# Side-chain recognition between a nanobody and obscurin-like protein 1

Target, human obscurin-like protein 1: GSSMKASSGDQGSPPCFLRRPRPVRVVSGAEAELKCVVLGEPPPVVVWEKGGQQLAASERLSFPADGAEHGLLLTAALPTDAGVYVCRARNAAGEAYAAAAVTVLEPPA

Starting nanobody binder: EVQLAESGGGLVEPGGSLRLSCAASGRTISDLSVGWGRQAPGKQRELVATISRRDRIFYVDSVKGRFTISRDNAKNTVYLQMNSLKPEDTAVYYCNAVIYLSDYSTTASWGQGTQVTVSS

Predicted structure:
Amino acid sequence: GSSMKASSGDQGSPPCFLRRPRPVRVVSGAEAELKCVVLGEPPPVVVWEKGGQQLAASERLSFPADGAEHGLLLTAALPTDAGVYVCRARNAAGEAYAAAAVTVLEPPA
Amino acid sequence: EVQLAESGGGLVEPGGSLRLSCAASGRTISDLSVGWGRQAPGKQRELVATISRRDRIFYVDSVKGRFTISRDNAKNTVYLQMNSLKPEDTAVYYCNAVIYLSDYSTTASWGQGTQVTVSS
Repeated sequence: GSSMKASSGDQGSPPCFLRRPRPVRVVSGAEAELKCVVLGEPPPVVVWEKGGQQLAASERLSFPADGAEHGLLLTAALPTDAGVYVCRARNAAGEAYAAAAVTVLEPPA
Repeated sequence: EVQLAESGGGLVEPGGSLRLSCAASGRTISDLSVGWGRQAPGKQRELVATISRRDRIFYVDSVKGRFTISRDNAKNTVYLQMNSLKPEDTAVYYCNAVIYLSDYSTTASWGQGTQVTVSS
């Protein structure tokens, strides 16, 4: 049978993705955006990673957020931006991950 | 669908200036990402400058401080002001507009190009 675990839920609830980011396929030069919705108590801190490294904002890269909605926005996608991006959410109760690919299509020859 | 027509190319001496224009028809450009690419002989087409649909501007490093992209939504036209031109800027310059098929998928429309030649 099942056993009842004593909950130590002293810190709220761990991060949970209500909406995971979806893969995007954009032409070079296009604006590209990955979005997720992350719930948790306390509200999680969200960062975006590529190749195991946390990404920093730049002229082309920003991280818009509105409440539980978090994003990664590329102003103009370059071929070198292609790859798998990981959204990492963390609070005192735990952490969660979600990944999505960005594909950048080359311009015509 | 959008049609793009570039103009303003020509022959110019090093250090000179040119202003490229790209007239768009078929769709308004205010809701699109628009920009300029270029292709030198024997090289791949490269991005030069863009204005996103959120009015964010990007320049490749090789043109920063020398080129200025702008758009006039009332005239449905995109411009590239090119100052301090170098021989390395010699290329066919193409205007582009990004068509958003969905939030997750795009395609592009490109003009036929205008030649810019920088030589003494």

The site included a target strand, V24 to V27, and the residues following it up to E33, which faced the binder's CDR3 and CDR2 loops. CDR2 also reached target R60, L73 and A76, while the framework met target L78, P107 and P108. Numbering runs sequentially along each chain, without an antibody scheme.

All structures and binding changes described here were computed, and none was measured. Each step applied one or two swaps to the parent sequence, the best design up to that point.

## R53Y/F58L

R53Y/F58L was predicted to make the binder far less sticky, and was dropped. Binder R53 had formed a salt bridge with target E31, and F58 had rested against target R60 and A76. The swaps removed a charge and an aromatic ring together, and no reliable complex emerged to apportion the loss.

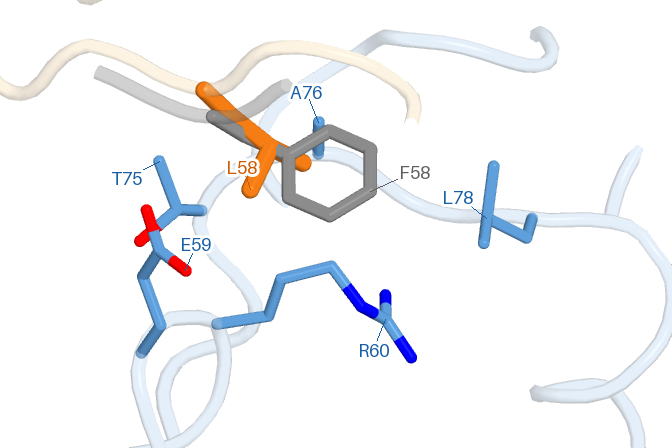
F58L beside target R60, A76 and L78, with the old side chain gray, the new one orange and target residues blue. Each close-up shows one of several predicted models, with close polar atoms joined by dashes; the text counts only contacts that most of the models share.

## R54W

The R54W variant was predicted to bind worse and was set aside. Binder R54 had paired with target E31 and E33 and lain against L73. Tryptophan cannot form salt bridges and its rigid bulk may have fitted poorly, although the variant's placement was uncertain.

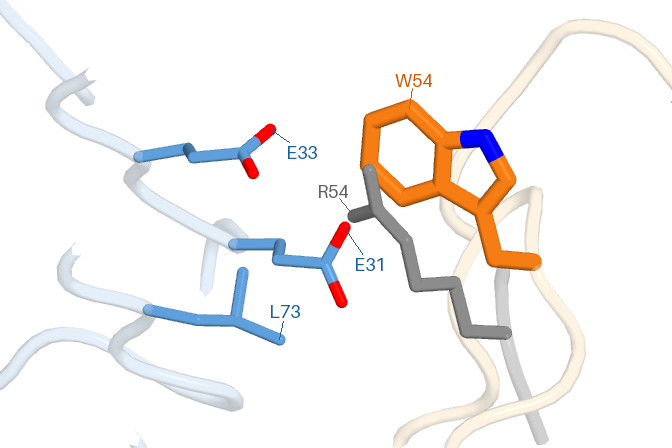
R54W near target E31, E33 and L73.

## V98I/A108S

With V98I/A108S, binding was expected to strengthen, and this became the parent sequence. Binder I98 kept valine's contacts with target V27 and A30 and added G29, while S108 still touched V27. Binder T50 lost contact with target A76. The extra carbon at 98 plausibly improved the fit, but neither swap was tested alone.

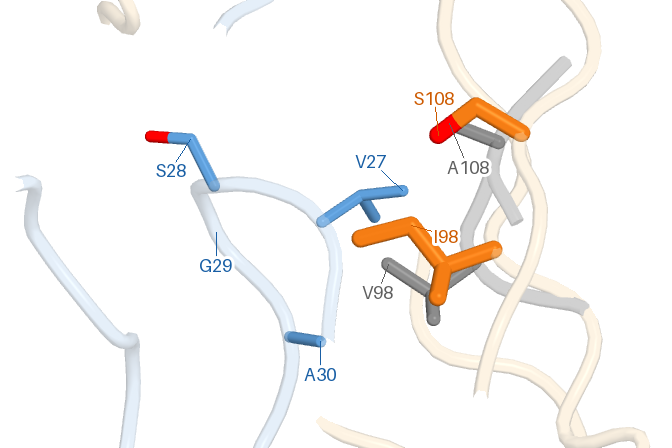
V98I/A108S around target V27, G29 and A30.

## R54N

R54N left the binder about as sticky in the model, so the parent sequence stayed. Asparagine replaced the salt bridges to target E31 and E33 with a hydrogen bond to E31. Binder R53 also lost its bridge, and R45 and Y100 lost some packing. However, binder R56 now paired with target E31 and touched L73, suggesting that a neighboring arginine could compensate.

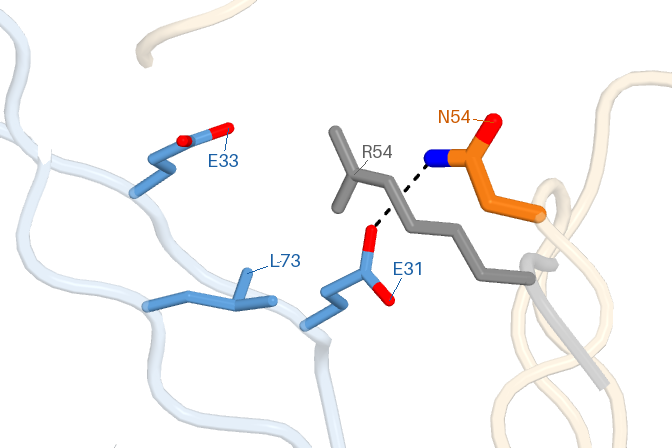
R54N near target E31, E33 and L73.

## I98N

The I98N variant was computed to bind far worse and was discarded. Asparagine touched target A30 but no longer V27 or G29, and binder R45 lost contact with target P107. A polar amide was apparently a poor substitute for hydrocarbon against this nonpolar patch.

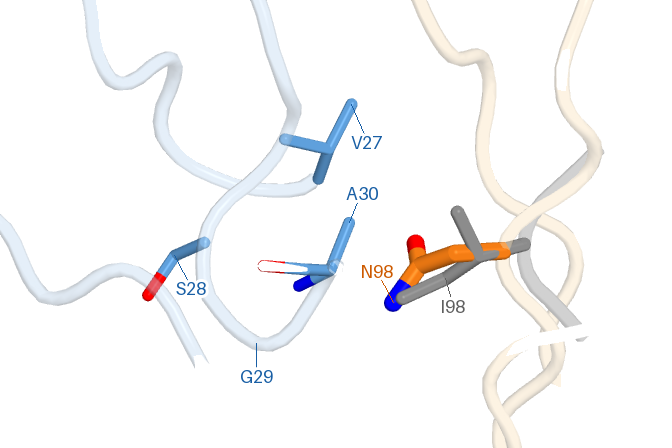
I98N beside target V27, G29 and A30.

## T106S

With T106S, binding was predicted to tighten, and the swap was carried forward. Binder S106 preserved threonine's backbone-to-backbone hydrogen bond with target R25 and its hydrogen bond to the backbone of V27. It gave up packing against target V26. Losing the methyl group may have eased the fit along the strand, though the contacts alone did not explain the gain.

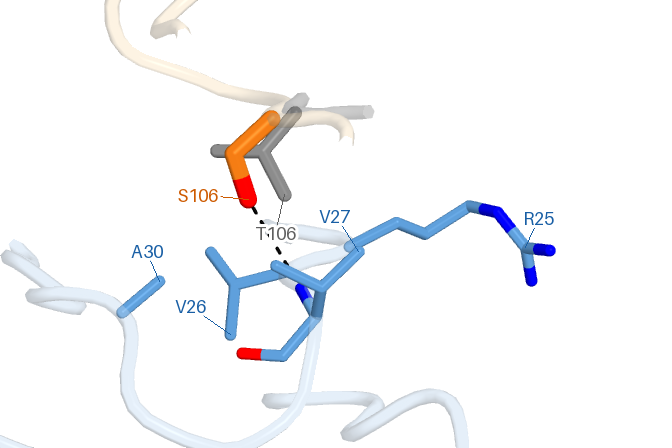
T106S along target R25, V26 and V27.

## S105E/S106L

S105E/S106L was predicted to make the binder far less sticky, and was not kept. Binder S105 had only grazed target R25, whereas S106 had hydrogen-bonded to the backbone of R25 and V27. No dependable arrangement was found for the pair. Leucine, larger and lacking a hydroxyl, was a plausible culprit, but glutamate could have contributed.

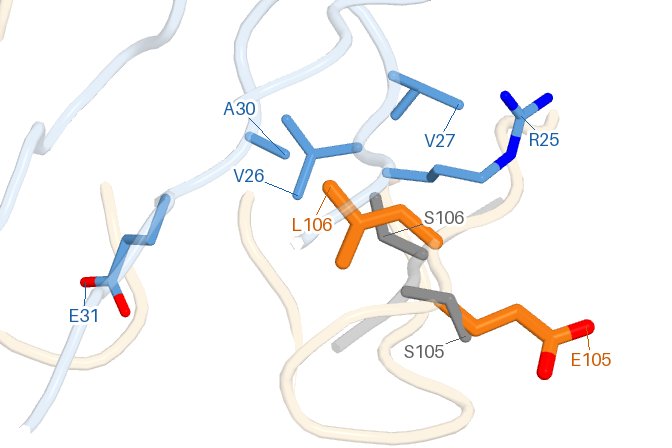
S105E/S106L overlaid on the earlier design's pose, near target R25, V26 and V27.

## S52K/Y104I

The S52K/Y104I variant was predicted to bind much worse and was dropped. Binder K52 lost serine's hydrogen bond to target E31 and reached the backbone of T75 instead. The binder shifted, and its R53 and R54 both lost their salt bridges to target E31. Binder I104 retained tyrosine's contacts with target R22, V24 and R25, so suspicion fell mainly on the long lysine.

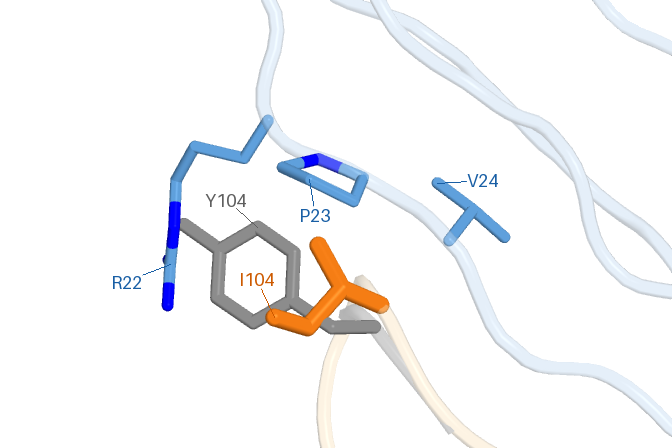
Y104I beside target R22, P23 and V24.

## F58D/S105W

With F58D/S105W, binding was expected to weaken sharply, and the parent sequence stood. Binder F58 had covered target R60, A76 and L78, a surface that a short, charged aspartate would struggle to cover. Tryptophan also added bulk at 105, near target R25. Without a trustworthy structure, the two effects could not be separated.

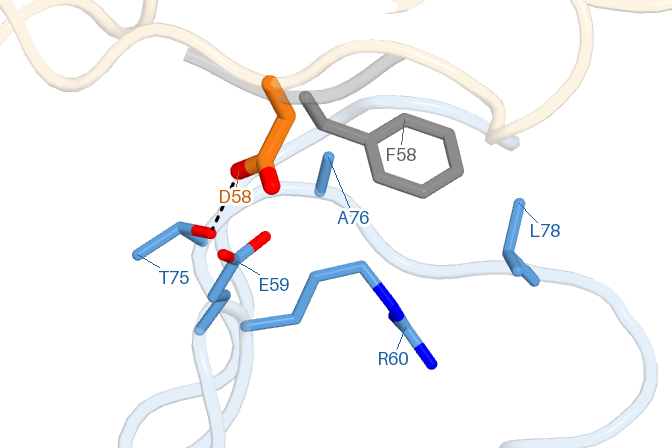
F58D near target R60, A76 and L78.

## R54K/F58S

R54K/F58S was computed to leave the binder much less sticky, and was abandoned. Lysine kept the charge that binder R54 had offered target E31 and E33, while serine removed the ring lying on target R60, A76 and L78. The complex could not be modelled with confidence. Since asparagine had been tolerated at 54, the missing ring seemed the likelier cause.

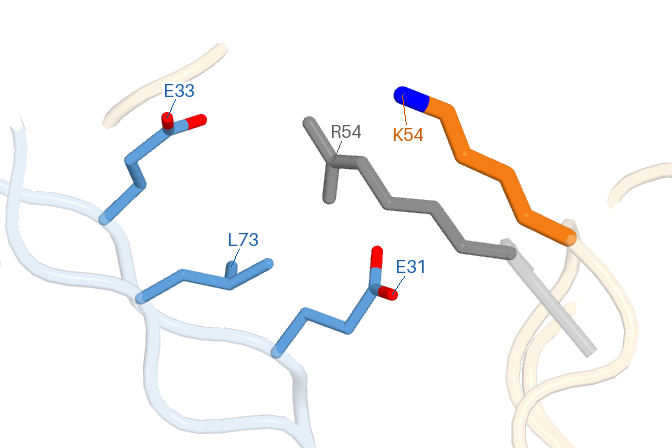
R54K near target E31, E33 and L73.

## I98V/S108P

The I98V/S108P variant was expected to bind far worse and was not retained. Returning to valine cost the binder its contact with target G29, while P108 still touched target V27. That small difference hardly explained so large a loss. Proline, which restricts the backbone and lacks an amide hydrogen, may have strained CDR3.

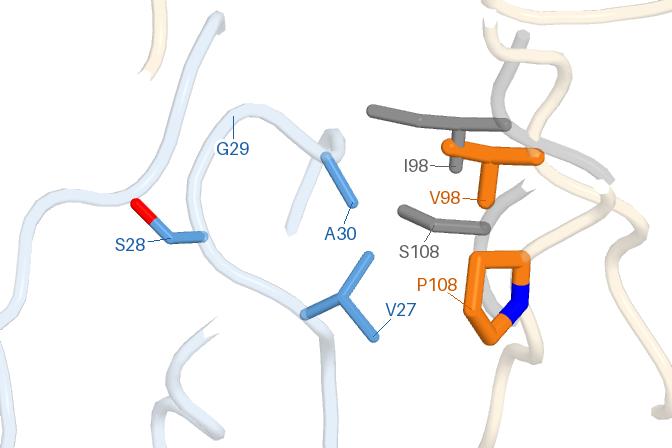
I98V/S108P around target V27, G29 and A30.

## S52G/S108Q

With S52G/S108Q, binding was predicted to weaken, and both swaps were dropped. Binder G52 lost the hydrogen bond to target E31 and scarcely reached it. Binder R54 also lost its salt bridge to E31 and its packing on target E31 and L73. Because binder Q108 still met target V27, the missing serine hydroxyl offered the readier explanation.

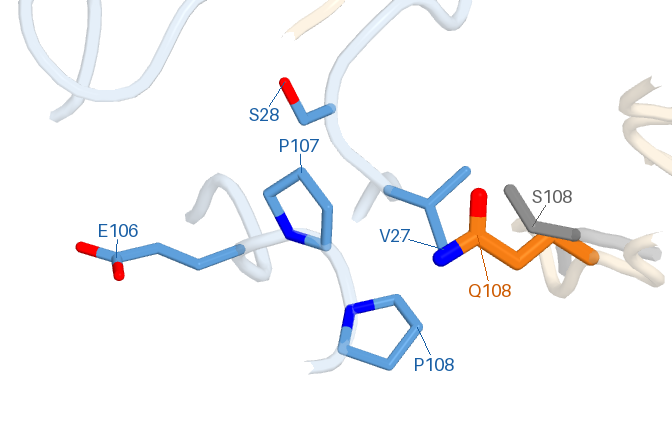
S108Q near target V27, P107 and P108.

## Y100R/S106K

Y100R/S106K rendered the binder far less sticky in the calculation, and was discarded. Binder Y100 had lain against target A30 and E31 and hydrogen-bonded to the E31 backbone, while S106 had bonded to the target strand. Two long, positive side chains may have crowded this region, but no convincing complex was obtained.

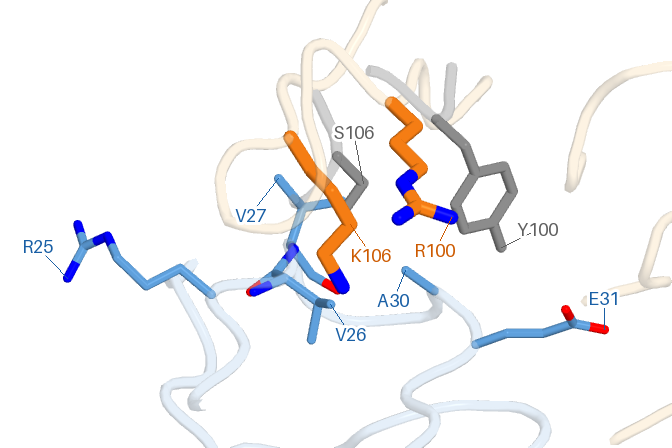
Y100R/S106K overlaid on the earlier design's pose, near target R25, V27, A30 and E31.

## F58Y/S105Q

The F58Y/S105Q variant was predicted to bind better and became the parent sequence. Binder Y58 covered target R60, A76 and L78 as phenylalanine had, and Q105 only brushed target R25. Tyrosine preserved the ring while adding a hydroxyl, but no new contact revealed which swap helped.

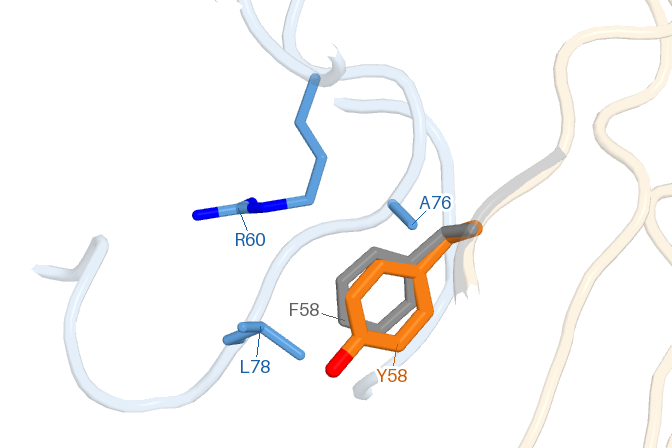
F58Y against target R60, A76 and L78.

## R56S/S108D

With R56S/S108D, binding was expected to strengthen, and both swaps were kept. Binder S56 still touched target T75, and binder D108 still touched target V27. The pair made the binder less positive, which might have suited a site containing several arginines, but the unchanged contacts left the gain unexplained.

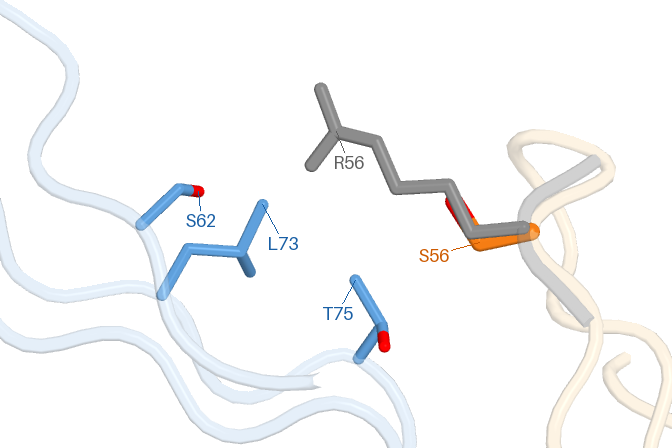
R56S near target S62, L73 and T75.

## I98L/S106G

I98L/S106G was predicted to make the binder far less sticky, and was set aside. Leucine changed the branching of the side chain that had fitted target V27, G29 and A30. Glycine removed the hydroxyl beside the target strand and would loosen the backbone. Either could have mattered, as the binder's position remained unresolved.

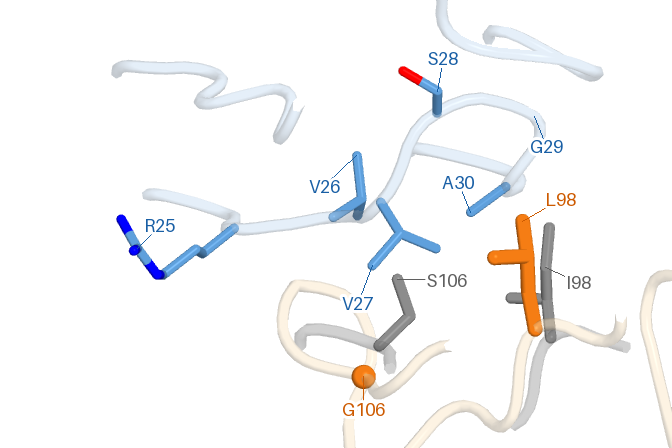
I98L/S106G overlaid on the earlier design's pose, along target R25 to A30.

## Y104K/D108Y

The Y104K/D108Y variant was computed to bind much worse and was dropped. Binder K104 kept its packing and its backbone bond to target R25, but brought a positive charge close to target R22. Binder Y108 added contacts with target P107, P108 and the S28 backbone, while binder R45 lost target P108. Charge repulsion may have outweighed the added contacts, or the larger ring may itself have intruded.

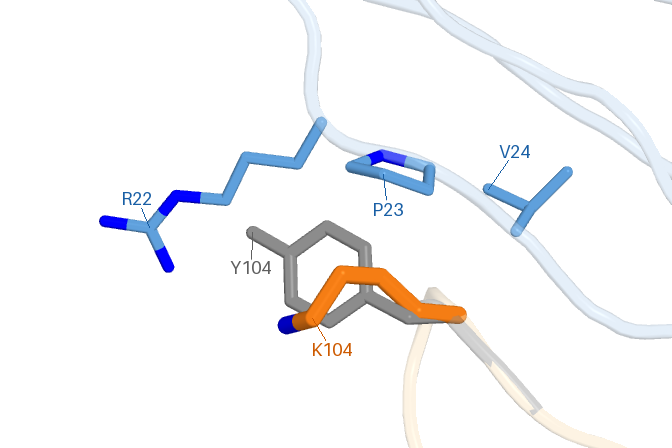
Y104K beside target R22, P23 and V24.

## R53L/Y104F

With R53L/Y104F, binding was expected to stay about the same, and the parent sequence was retained. Binder L53 still touched target E31 without the salt bridge, and binder R54 lost its backbone hydrogen bond to E31. Binder F104 preserved the contacts with target R22, V24 and R25. Neither the charge at 53 nor the hydroxyl at 104 appeared essential.

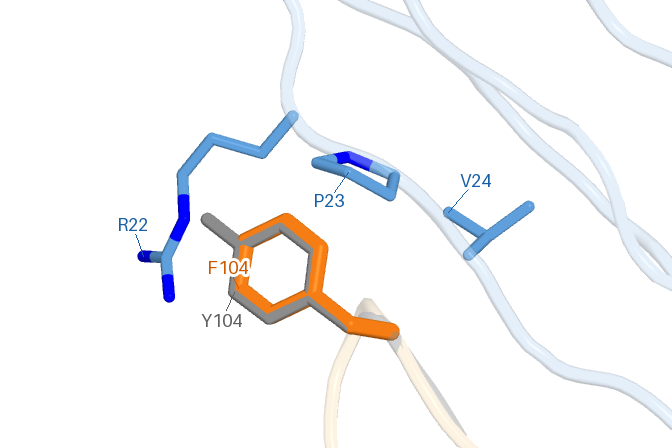
Y104F beside target R22, P23 and V24.

## The resulting design and the target's preferences

The best design overall carried R56S/F58Y/V98I/S105Q/T106S/A108D relative to the start. It was predicted to bind far better, with a confidently modelled interface.

Final binder: EVQLAESGGGLVEPGGSLRLSCAASGRTISDLSVGWGRQAPGKQRELVATISRRDSIYYVDSVKGRFTISRDNAKNTVYLQMNSLKPEDTAVYYCNAIIYLSDYQSTDSWGQGTQVTVSS

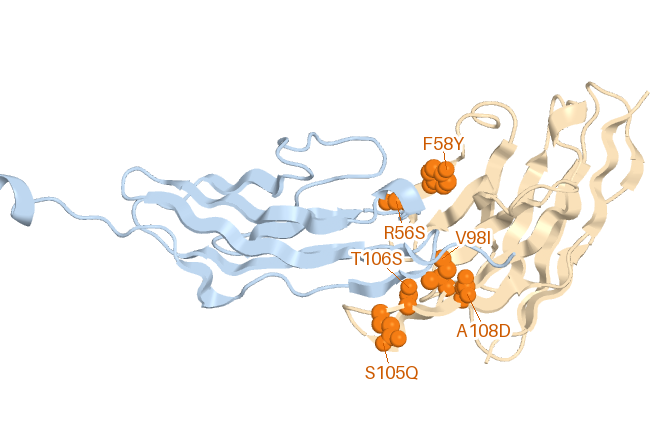
The whole final complex, with the target pale blue, the binder pale orange and side chains that differ from the start as orange spheres.

In CDR3, the predictions favored isoleucine at 98 against target V27, G29 and A30, and serine at 106 bonding to the target strand. They were consistent with keeping Y100 by target E31 and an uncharged aromatic ring at 104 against target R22 and V24. Serine and aspartate at 108 both appeared in improved designs.

In CDR2, they favored an aromatic ring at 58 over target R60, A76 and L78, serine at 52 bonding to target E31, and a nearby arginine to pair with that glutamate. Framework R45 and W110 stayed against target P107 and P108, and K64 paired with target E59, though none was varied.

The clearest predicted liabilities were asparagine at 98 and tryptophan at 54, each tested alone. Paired swaps also argued, less directly, against losing the ring at 58, replacing serine at 52, placing a long side chain or glycine at 106, putting proline at 108, and bringing positive charge near target R22.